# Mutating a nanobody against a DUF7793 protein

The target, a DUF7793 domain-containing protein from Flavobacteriaceae: MKKSFENSYATYSLVNNILCVSYKKGQLITLPAAKKIVSDRLRLQDHISLPVLCNISDFQYANYAARNYLAHTGSLLTQAVAIVCADIEQQSMSTYFIDVCVPSVPTRVFLDEPSAFQFLHNYKKVRL

The starting nanobody: EVQLVESGGGLVQAGGSLRLSCVASGITVGDAPLAWYRQPPGNERDWVATIEEDKTHYADSVKGRFTVSRDNAKNTLYLQMNSLEPEDTATYYCWDLIRRIWGQGTLVTVSS

Structure prediction before any mutation:
């Protein structure tokens, strides 16, 4: 599995068996973009289920079709999702997204990465 | 520059109704995902309702009592509040989901 990857919408990196996805600036995410984001994530994961950290500090907006896709079909091979926001306004937006889309996996919102990593550590696979 | 200006707040008796307005400039209300939030005295801002792509969503605490709508001719977002309770007392804010811009707020006080 590659340690990092980048496409037009996001950067992906693997940190201590947590997949970190950082959304790029200035993008309005529609359904085709959401499908690309998930397709590239799945390719990078190579059939390995991982907890995911989504950093949305630079994120602008995803429409309903994109959000619903990410919350359900797009949660394939995710054990849990932590959403990291830059400010309280993004926190409010992310809470709204969760309330409306009802993600298929445990999903929580944070204002800092350390708290998000702490939450996700509870979902890491036990290596044998 | 995008501006959102709320109005229509005031004092109302419990069980009463009130309609809030949010007049927008710099955006077209019919195209924008917009929301209502409220901040009770001494508390954080809470989500109330959202309208996007003509879909509406409501917080559980206001479902069945509050209705969000648009008037594209007036470039205005509305919040119709019915069956008001003292717990609805708050400053109500209009918010642009894309641009992340707040209005100035309008105070609603619900008396017993």
């Amino acid at each position: 599995m590659k340690k990092s990857f980048e496409n037009s919408y996001a950067t992906y990196s693997l940190v201590n068996n947590i997949l970190c996805v950082s959304y790029k600036k200035g993008q309005l995410i529609t359904l085709p973009a959401a499908k690309k984001i998930v397709s590239d994530r799945l390719r990078l994961q190579d059939h390995i289920s991982l907890p995911v950290l989504c950093n949305i500090s630079d994120f602008q907006y995803a429409n309903y079709a994109a959000r619903n896709y990410l919350a359900h079909t797009g949660s394939l091979l995710t054990q849990a999702v932590a959403i990291v926001c830059a400010d309280i306004e993004q926190q409010s937006m992310s809470t709204y997204f969760i309330d409306v889309c009802v993600p298929s996996v445990p999903t929580r919102v944070f204002l800092d990465e350390p708290s998000a990593f702490q939450f996700l550590h509870n979902y890491k696979k036990v290596r044998l | 520059e995008v501006q959102l200006v709320e109005s229509g707040g005031g004092l109302v008796q419990a069980g009463g109704s009130l309609r809030l307005s949010c007049v927008a400039s710099g955006i077209t209300v019919g195209d924008a995902p917009l929301a209502w939030y409220r901040q009770p005295p001494g508390n954080e801002r809470d989500w109330v309702a959202t309208i996007e792509e003509d879909k509406t969503h409501y917080a559980d605490s206001v479902k069945g009592r509050f209705t969000v709508s648009r008037d594209n001719a007036k470039n205005t977002l509305y919040l119709q509040m019915n069956s008001l309770e003292p717990e609805d007392t708050a400053t109500y804010y209009c918010w642009d989901l894309i641009r992340r811009i707040w209005g100035q707020g309008t105070l609603v006080t619900v008396s017993s």

The target's site comprises helix residues Tyr64, Arg67, Ile88, Glu89, Gln91, Ser92, Met93, Thr95, Tyr96, Asp99 and Val100, and loop residues Leu28, Phe59, Gln60, Tyr61 and Asn63. Numbering runs sequentially along each chain, without an antibody scheme.

All structures and binding effects here come from computation rather than experiment. Each variant is built on and compared with the current lead, initially the starting nanobody.

## Arginine in place of Lys55, histidine in place of Arg100

What do these CDR2 and CDR3 mutations do?

They are expected to help, and both are kept. Arg55 lies against target Tyr64, as lysine does. Position 100 trades a salt bridge to target Asp87 and contact with Gln90 for packing against target Gln60 and a hydrogen bond to its backbone. The binder's Ile98 loses its packing with Gln60, and its Trp102 a hydrogen bond to target Glu89.

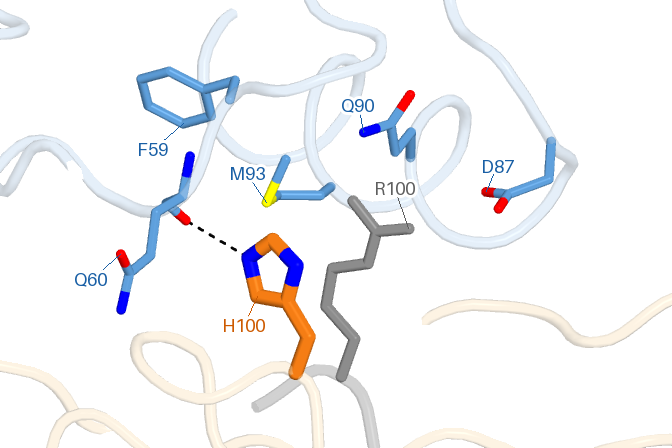
Histidine (orange) in place of Arg100 (gray), with target Gln60, Asp87 and Gln90 (blue). Only one of the repeated predictions is pictured each time, with dashes for its possible hydrogen bonds; some don't hold up in repeat predictions, and the text doesn't count them.

## Glycine in place of Pro33, tyrosine in place of Leu97

What follows from shrinking a CDR1 residue and enlarging one in CDR3?

Predicted binding is far weaker, so the current lead stays. Both original residues touch target Tyr61, but the variant cannot be placed reliably. Glycine may loosen its loop, or tyrosine may crowd the interface.

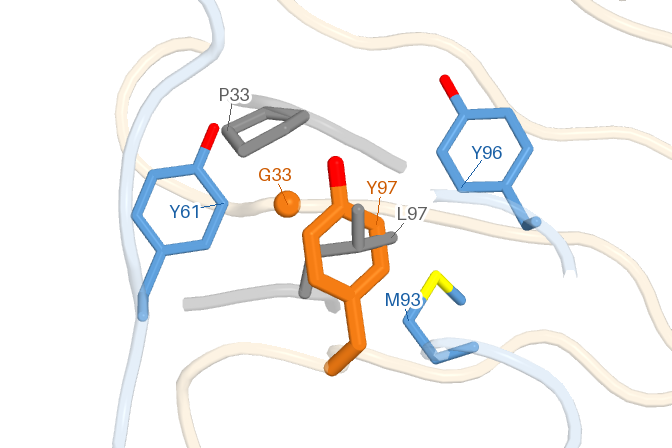
Glycine in place of Pro33 and tyrosine in place of Leu97, with target Tyr61, Met93 and Tyr96.

## Threonine in place of Ile98, lysine in place of His100

How does a more polar CDR3 fare?

It ranks worse and is dropped. Thr98 preserves the backbone hydrogen bond to target Gln60 and the contact with Tyr61. Lys100 leaves Gln60 to bond with the backbone of target Phe59. Losing histidine's packing or isoleucine's nonpolar bulk could be responsible.

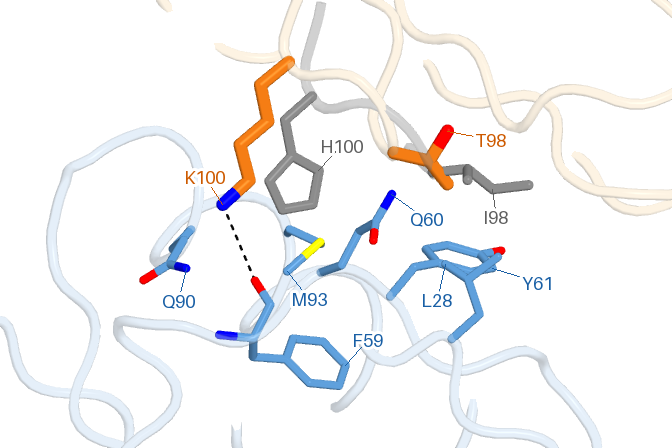
Threonine in place of Ile98 and lysine in place of His100, with target Phe59, Gln60 and Tyr61.

## Threonine in place of His57, glycine in place of Leu97

What happens with smaller residues in CDR2 and CDR3?

The pair is expected to hurt greatly and is discarded. In the current lead, His57 covers target Tyr96 and Val100, while Leu97 meets target Tyr61. The variant has no dependable pose, perhaps because both patches lose packing surface.

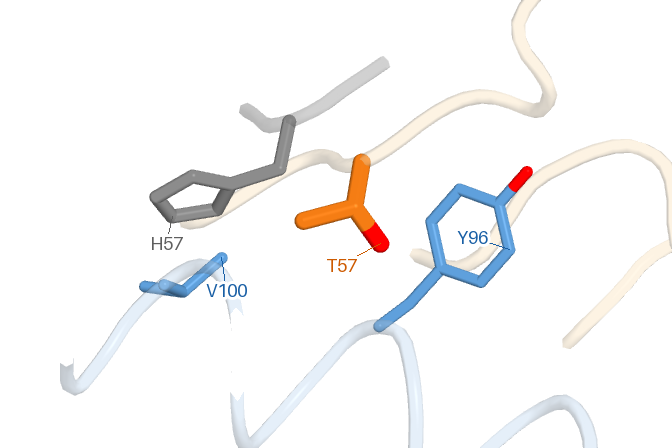
Threonine in place of His57, with target Tyr96 and Val100.

## Lysine in place of Glu52, valine in place of Ile98

What comes of reversing a CDR2 charge while trimming CDR3?

The variant ranks far worse and is set aside. Glu52 forms a salt bridge with target Arg67 and hydrogen bonds with target Tyr61 and Tyr96. Lysine would plausibly repel that arginine, though the variant's own contacts are too uncertain to read.

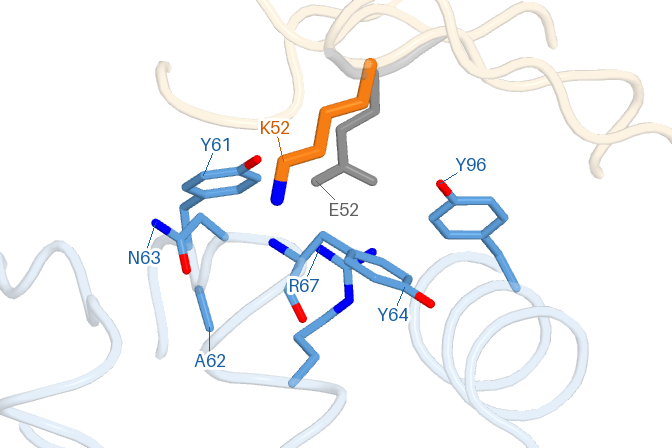
Lysine in place of Glu52, overlaid on the earlier pose, with target Tyr61, Arg67 and Tyr96.

## Valine in place of Thr50 and of Ile98

How do valines suit these CDR2 and CDR3 positions?

Predicted binding is stronger, and this becomes the current lead. The partners stay the same: target Tyr96 for position 50, target Gln60 and Tyr61 for 98. Exchanging threonine's hydroxyl for a methyl may suit the Tyr96 ring, but neither mutation is tested alone.

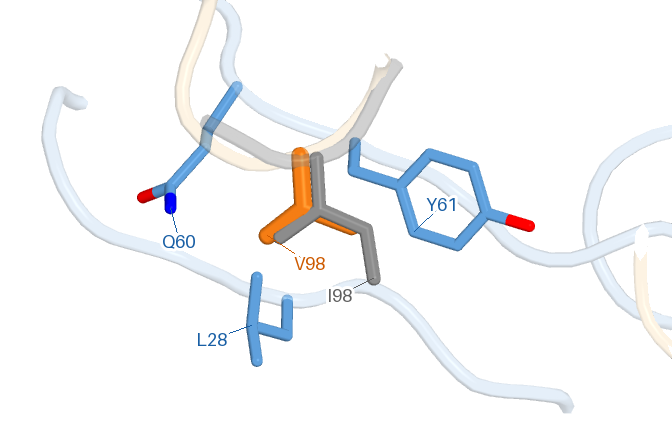
Valine in place of Ile98, with target Leu28, Gln60 and Tyr61.

## Lysine in place of Arg55

Does restoring this CDR2 lysine matter?

The ranking is essentially unchanged, and Arg55 stays. Either long side chain rests against target Tyr64, which suggests that the first variant's gain comes mainly from His100.

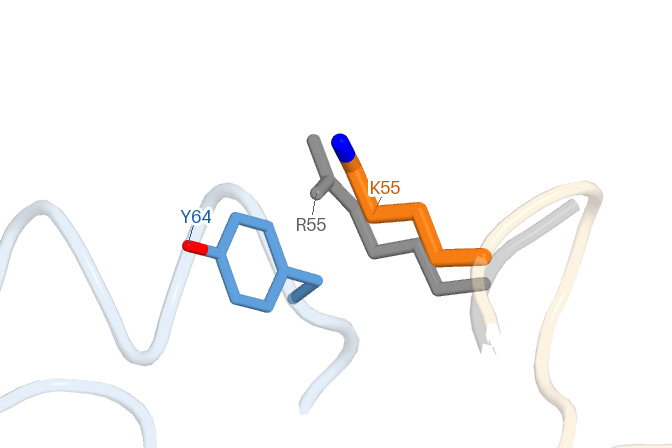
Lysine in place of Arg55, with target Tyr64.

## Tyrosine in place of His57, methionine in place of His100

What if both interface histidines are replaced?

Predicted binding is about the same, and neither mutation is kept. Tyr57 retains target Tyr96, exchanges Val100 for Phe97 and hydrogen-bonds to Arg67. Met100 moves from target Gln60 to Lys25 and Phe59. The binder shifts, and new framework contacts with target Glu89 and Ser92 may offset losses such as binder Glu52's bond to Tyr96.

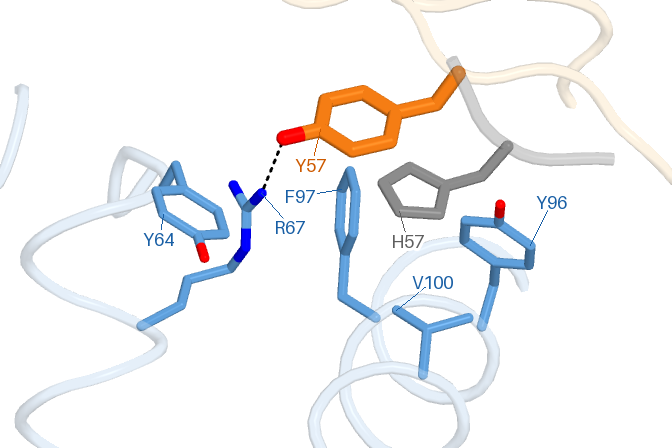
Tyrosine in place of His57, with target Arg67, Tyr96, Phe97 and Val100.

## Methionine in place of Leu97, isoleucine in place of Val98

How do these neighbouring nonpolar CDR3 mutations fare?

Together they rank better and are carried forward. Met97 keeps target Tyr61 and touches Tyr96 instead of Met93, while Ile98 repeats valine's contacts. Flexible methionine may fit the two rings more closely, although isoleucine's extra carbon could also contribute.

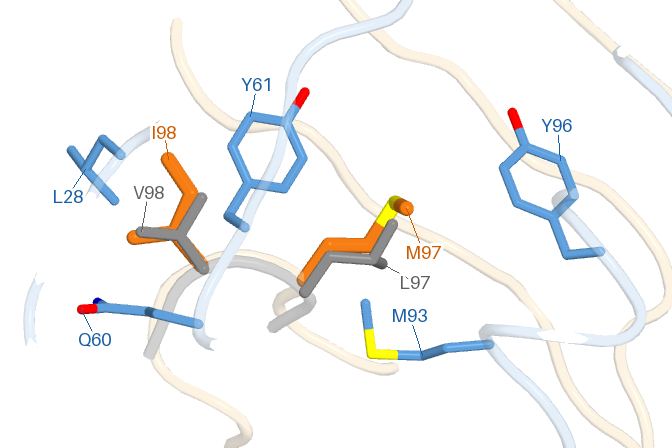
Methionine in place of Leu97 and isoleucine in place of Val98, with target Tyr61, Met93 and Tyr96.

## Threonine in place of Val50, arginine in place of His100

What does returning to two starting residues do?

It is expected to hurt badly, so the current lead stands. Thr50 still meets target Tyr96. Arg100 bonds to the backbones of target Phe59 and Gln60, but lacks the packing on Gln60 and Glu89, and the hydrogen bond to Glu89, that histidine now provides. Those losses and a more polar position 50 may both matter.

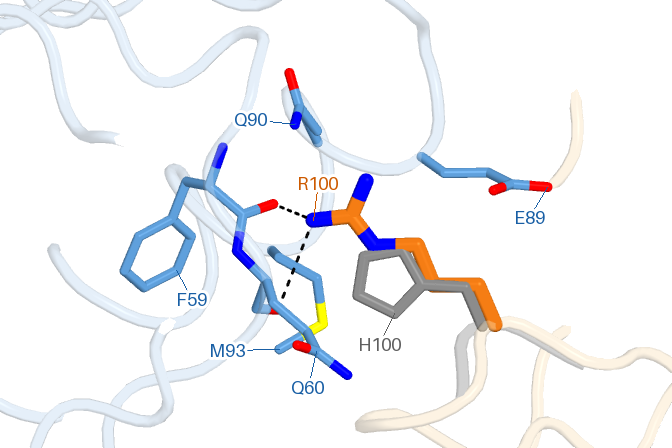
Arginine in place of His100, with target Phe59, Gln60 and Glu89.

## Threonine in place of Val50, lysine in place of His100

And if lysine accompanies that threonine?

This too ranks far worse and is dropped. Thr50 keeps target Tyr96, and Lys100 keeps both interactions with target Gln60 but loses Glu89. A positive charge apparently cannot substitute for histidine's fit, though threonine may share the cost.

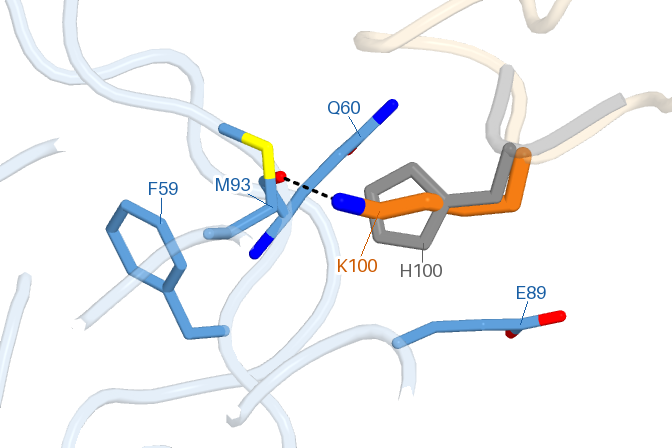
Lysine in place of His100, with target Gln60 and Glu89.

## Arginine in place of Trp95

How is a charge received at the base of CDR3?

Predicted binding holds about level, and the mutation is not adopted. Trp95 lies against target Glu89 and Met93, whereas arginine finds no lasting partner. The binder repositions, losing contacts with target Ile88 and Tyr96, while gains by its framework Tyr37 and Trp47 perhaps compensate.

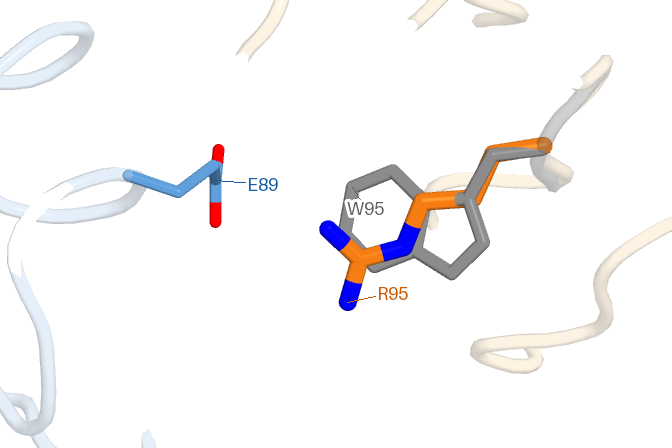
Arginine in place of Trp95, with the old binder overlaid on the new pose and target Glu89 shown.

## Histidine in place of Arg55, glutamine in place of Ile98

What do a ring in CDR2 and an amide in CDR3 change?

The variant ranks about equally, leaving the current lead in place. His55 still touches target Tyr64. Gln98 keeps target Tyr61 and adds Leu28, and its hydrogen bond to target Gln60 survives, presumably because it uses the binder's backbone.

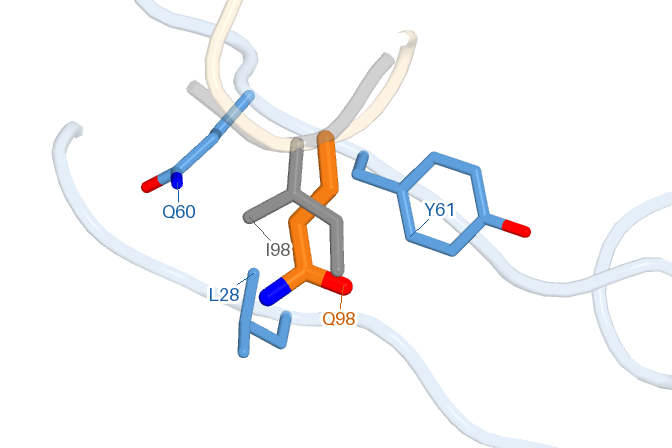
Glutamine in place of Ile98, with target Leu28, Gln60 and Tyr61.

## Isoleucine in place of His100

How does a purely nonpolar side chain do here?

Predicted binding weakens, so histidine stays. Isoleucine only grazes target Gln60, whereas histidine packs and hydrogen-bonds with both Gln60 and Glu89. This single mutation suggests that the polar ring itself is useful.

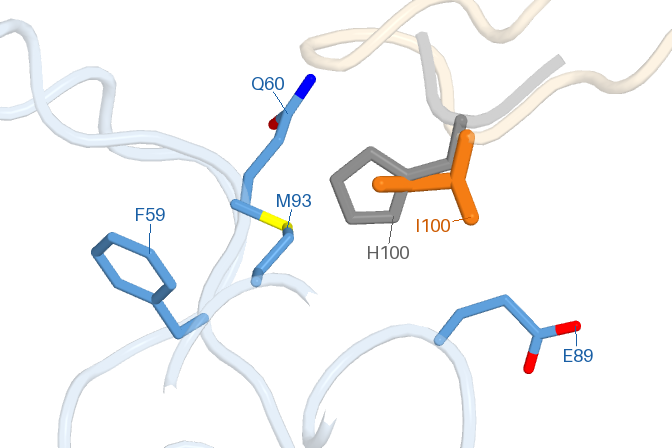
Isoleucine in place of His100, with target Gln60 and Glu89.

## Threonine in place of Glu52

What if this CDR2 acid becomes short and neutral?

The variant ranks far worse and is discarded. Threonine merely brushes target Tyr61, and the bonds to target Tyr61, Tyr96 and Arg67 vanish. The binder moves, its Tyr37 gaining target Glu89 and Met93 while CDR2 loses packing on Tyr64, Tyr96 and Val100. Glutamate appears to anchor the whole loop.

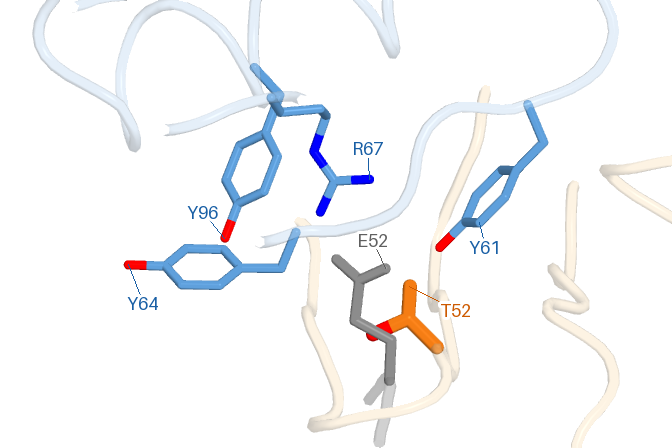
Threonine in place of Glu52, with target Tyr61, Arg67 and Tyr96.

## Lysine in place of Arg55, glutamine in place of His100

What is the effect of two fairly conservative mutations?

They are expected to hurt, and neither is retained. Lys55 keeps target Tyr64. Gln100 bonds to the backbone of target Gln60 but loses histidine's packing and its bond to Glu89. Since Lys55 alone is neutral in an earlier variant, glutamine is the likelier cause.

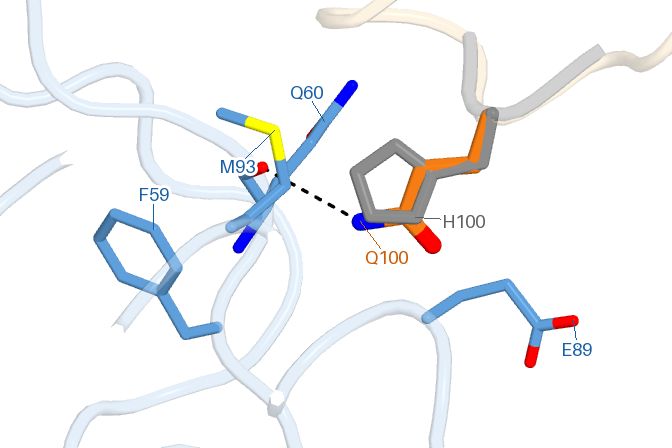
Glutamine in place of His100, with target Gln60 and Glu89.

## Leucine in place of Trp95

How does a smaller hydrophobic residue fare at the base of CDR3?

Predicted binding is stronger, and Leu95 joins the current lead. It keeps target Met93 and gives up Glu89. These contacts do not explain the gain, though leucine may be easier to accommodate.

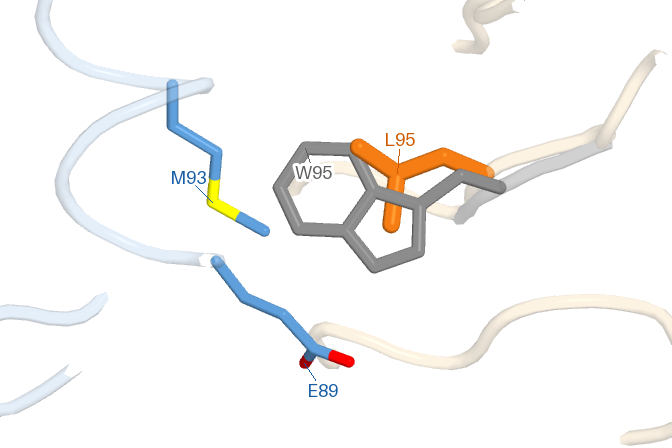
Leucine in place of Trp95, with target Glu89 and Met93.

## Phenylalanine in place of His57

What does a nonpolar ring do at this CDR2 position?

It is expected to help and is kept. In the current lead, His57 touches target Tyr64 and Val100 and hydrogen-bonds to Tyr96. Phenylalanine packs against all three, suggesting that this patch rewards hydrophobic contact more than that bond.

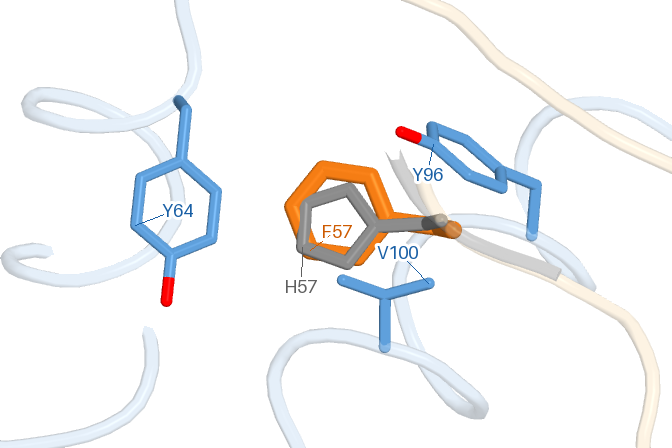
Phenylalanine in place of His57, with target Tyr64, Tyr96 and Val100.

## The resulting design and what the target wants

The best design overall is this last variant: EVQLVESGGGLVQAGGSLRLSCVASGITVGDAPLAWYRQPPGNERDWVAVIEEDRTFYADSVKGRFTVSRDNAKNTLYLQMNSLEPEDTATYYCLDMIRHIWGQGTLVTVSS

It carries Val50, Arg55, Phe57, Leu95, Met97 and His100, ranks far better than the start, and has a confidently predicted interface.

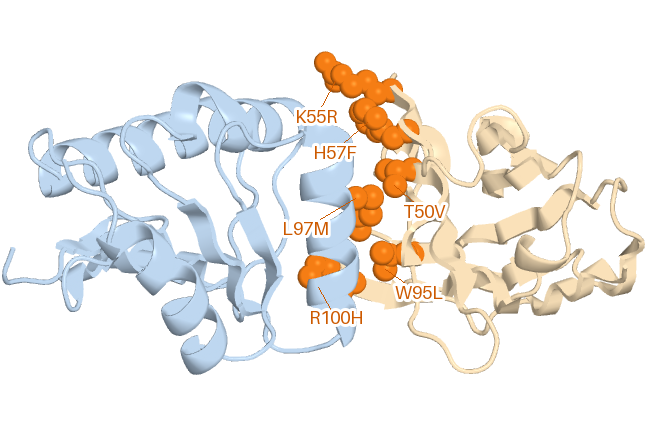
The final complex, with the target pale blue, the binder pale orange and side chains that differ from the start as orange spheres.

The predictions favor glutamate at binder position 52, linking target Arg67, Tyr61 and Tyr96. Around those tyrosines they favor nonpolar packing from the binder's Phe57 and probably its Val50 and Met97, with Pro33 retained. Leucine is preferred at binder position 95, against target Met93, and histidine at 100, against target Gln60. The framework completes the interface, with Trp47 on the helix bearing target Tyr96, and Arg45 and Trp102 engaging target Glu89.

Binder positions 55 and 98 look more tolerant, accepting several side chains that maintain contact with target Tyr64 and Tyr61, respectively. The predictions disfavor removing or reversing Glu52's charge and putting isoleucine at 100. On the less direct evidence of paired mutations, they also disfavor lysine, arginine or glutamine at 100, glycine or tyrosine at 97, glycine at 33, and threonine at 50 or 57.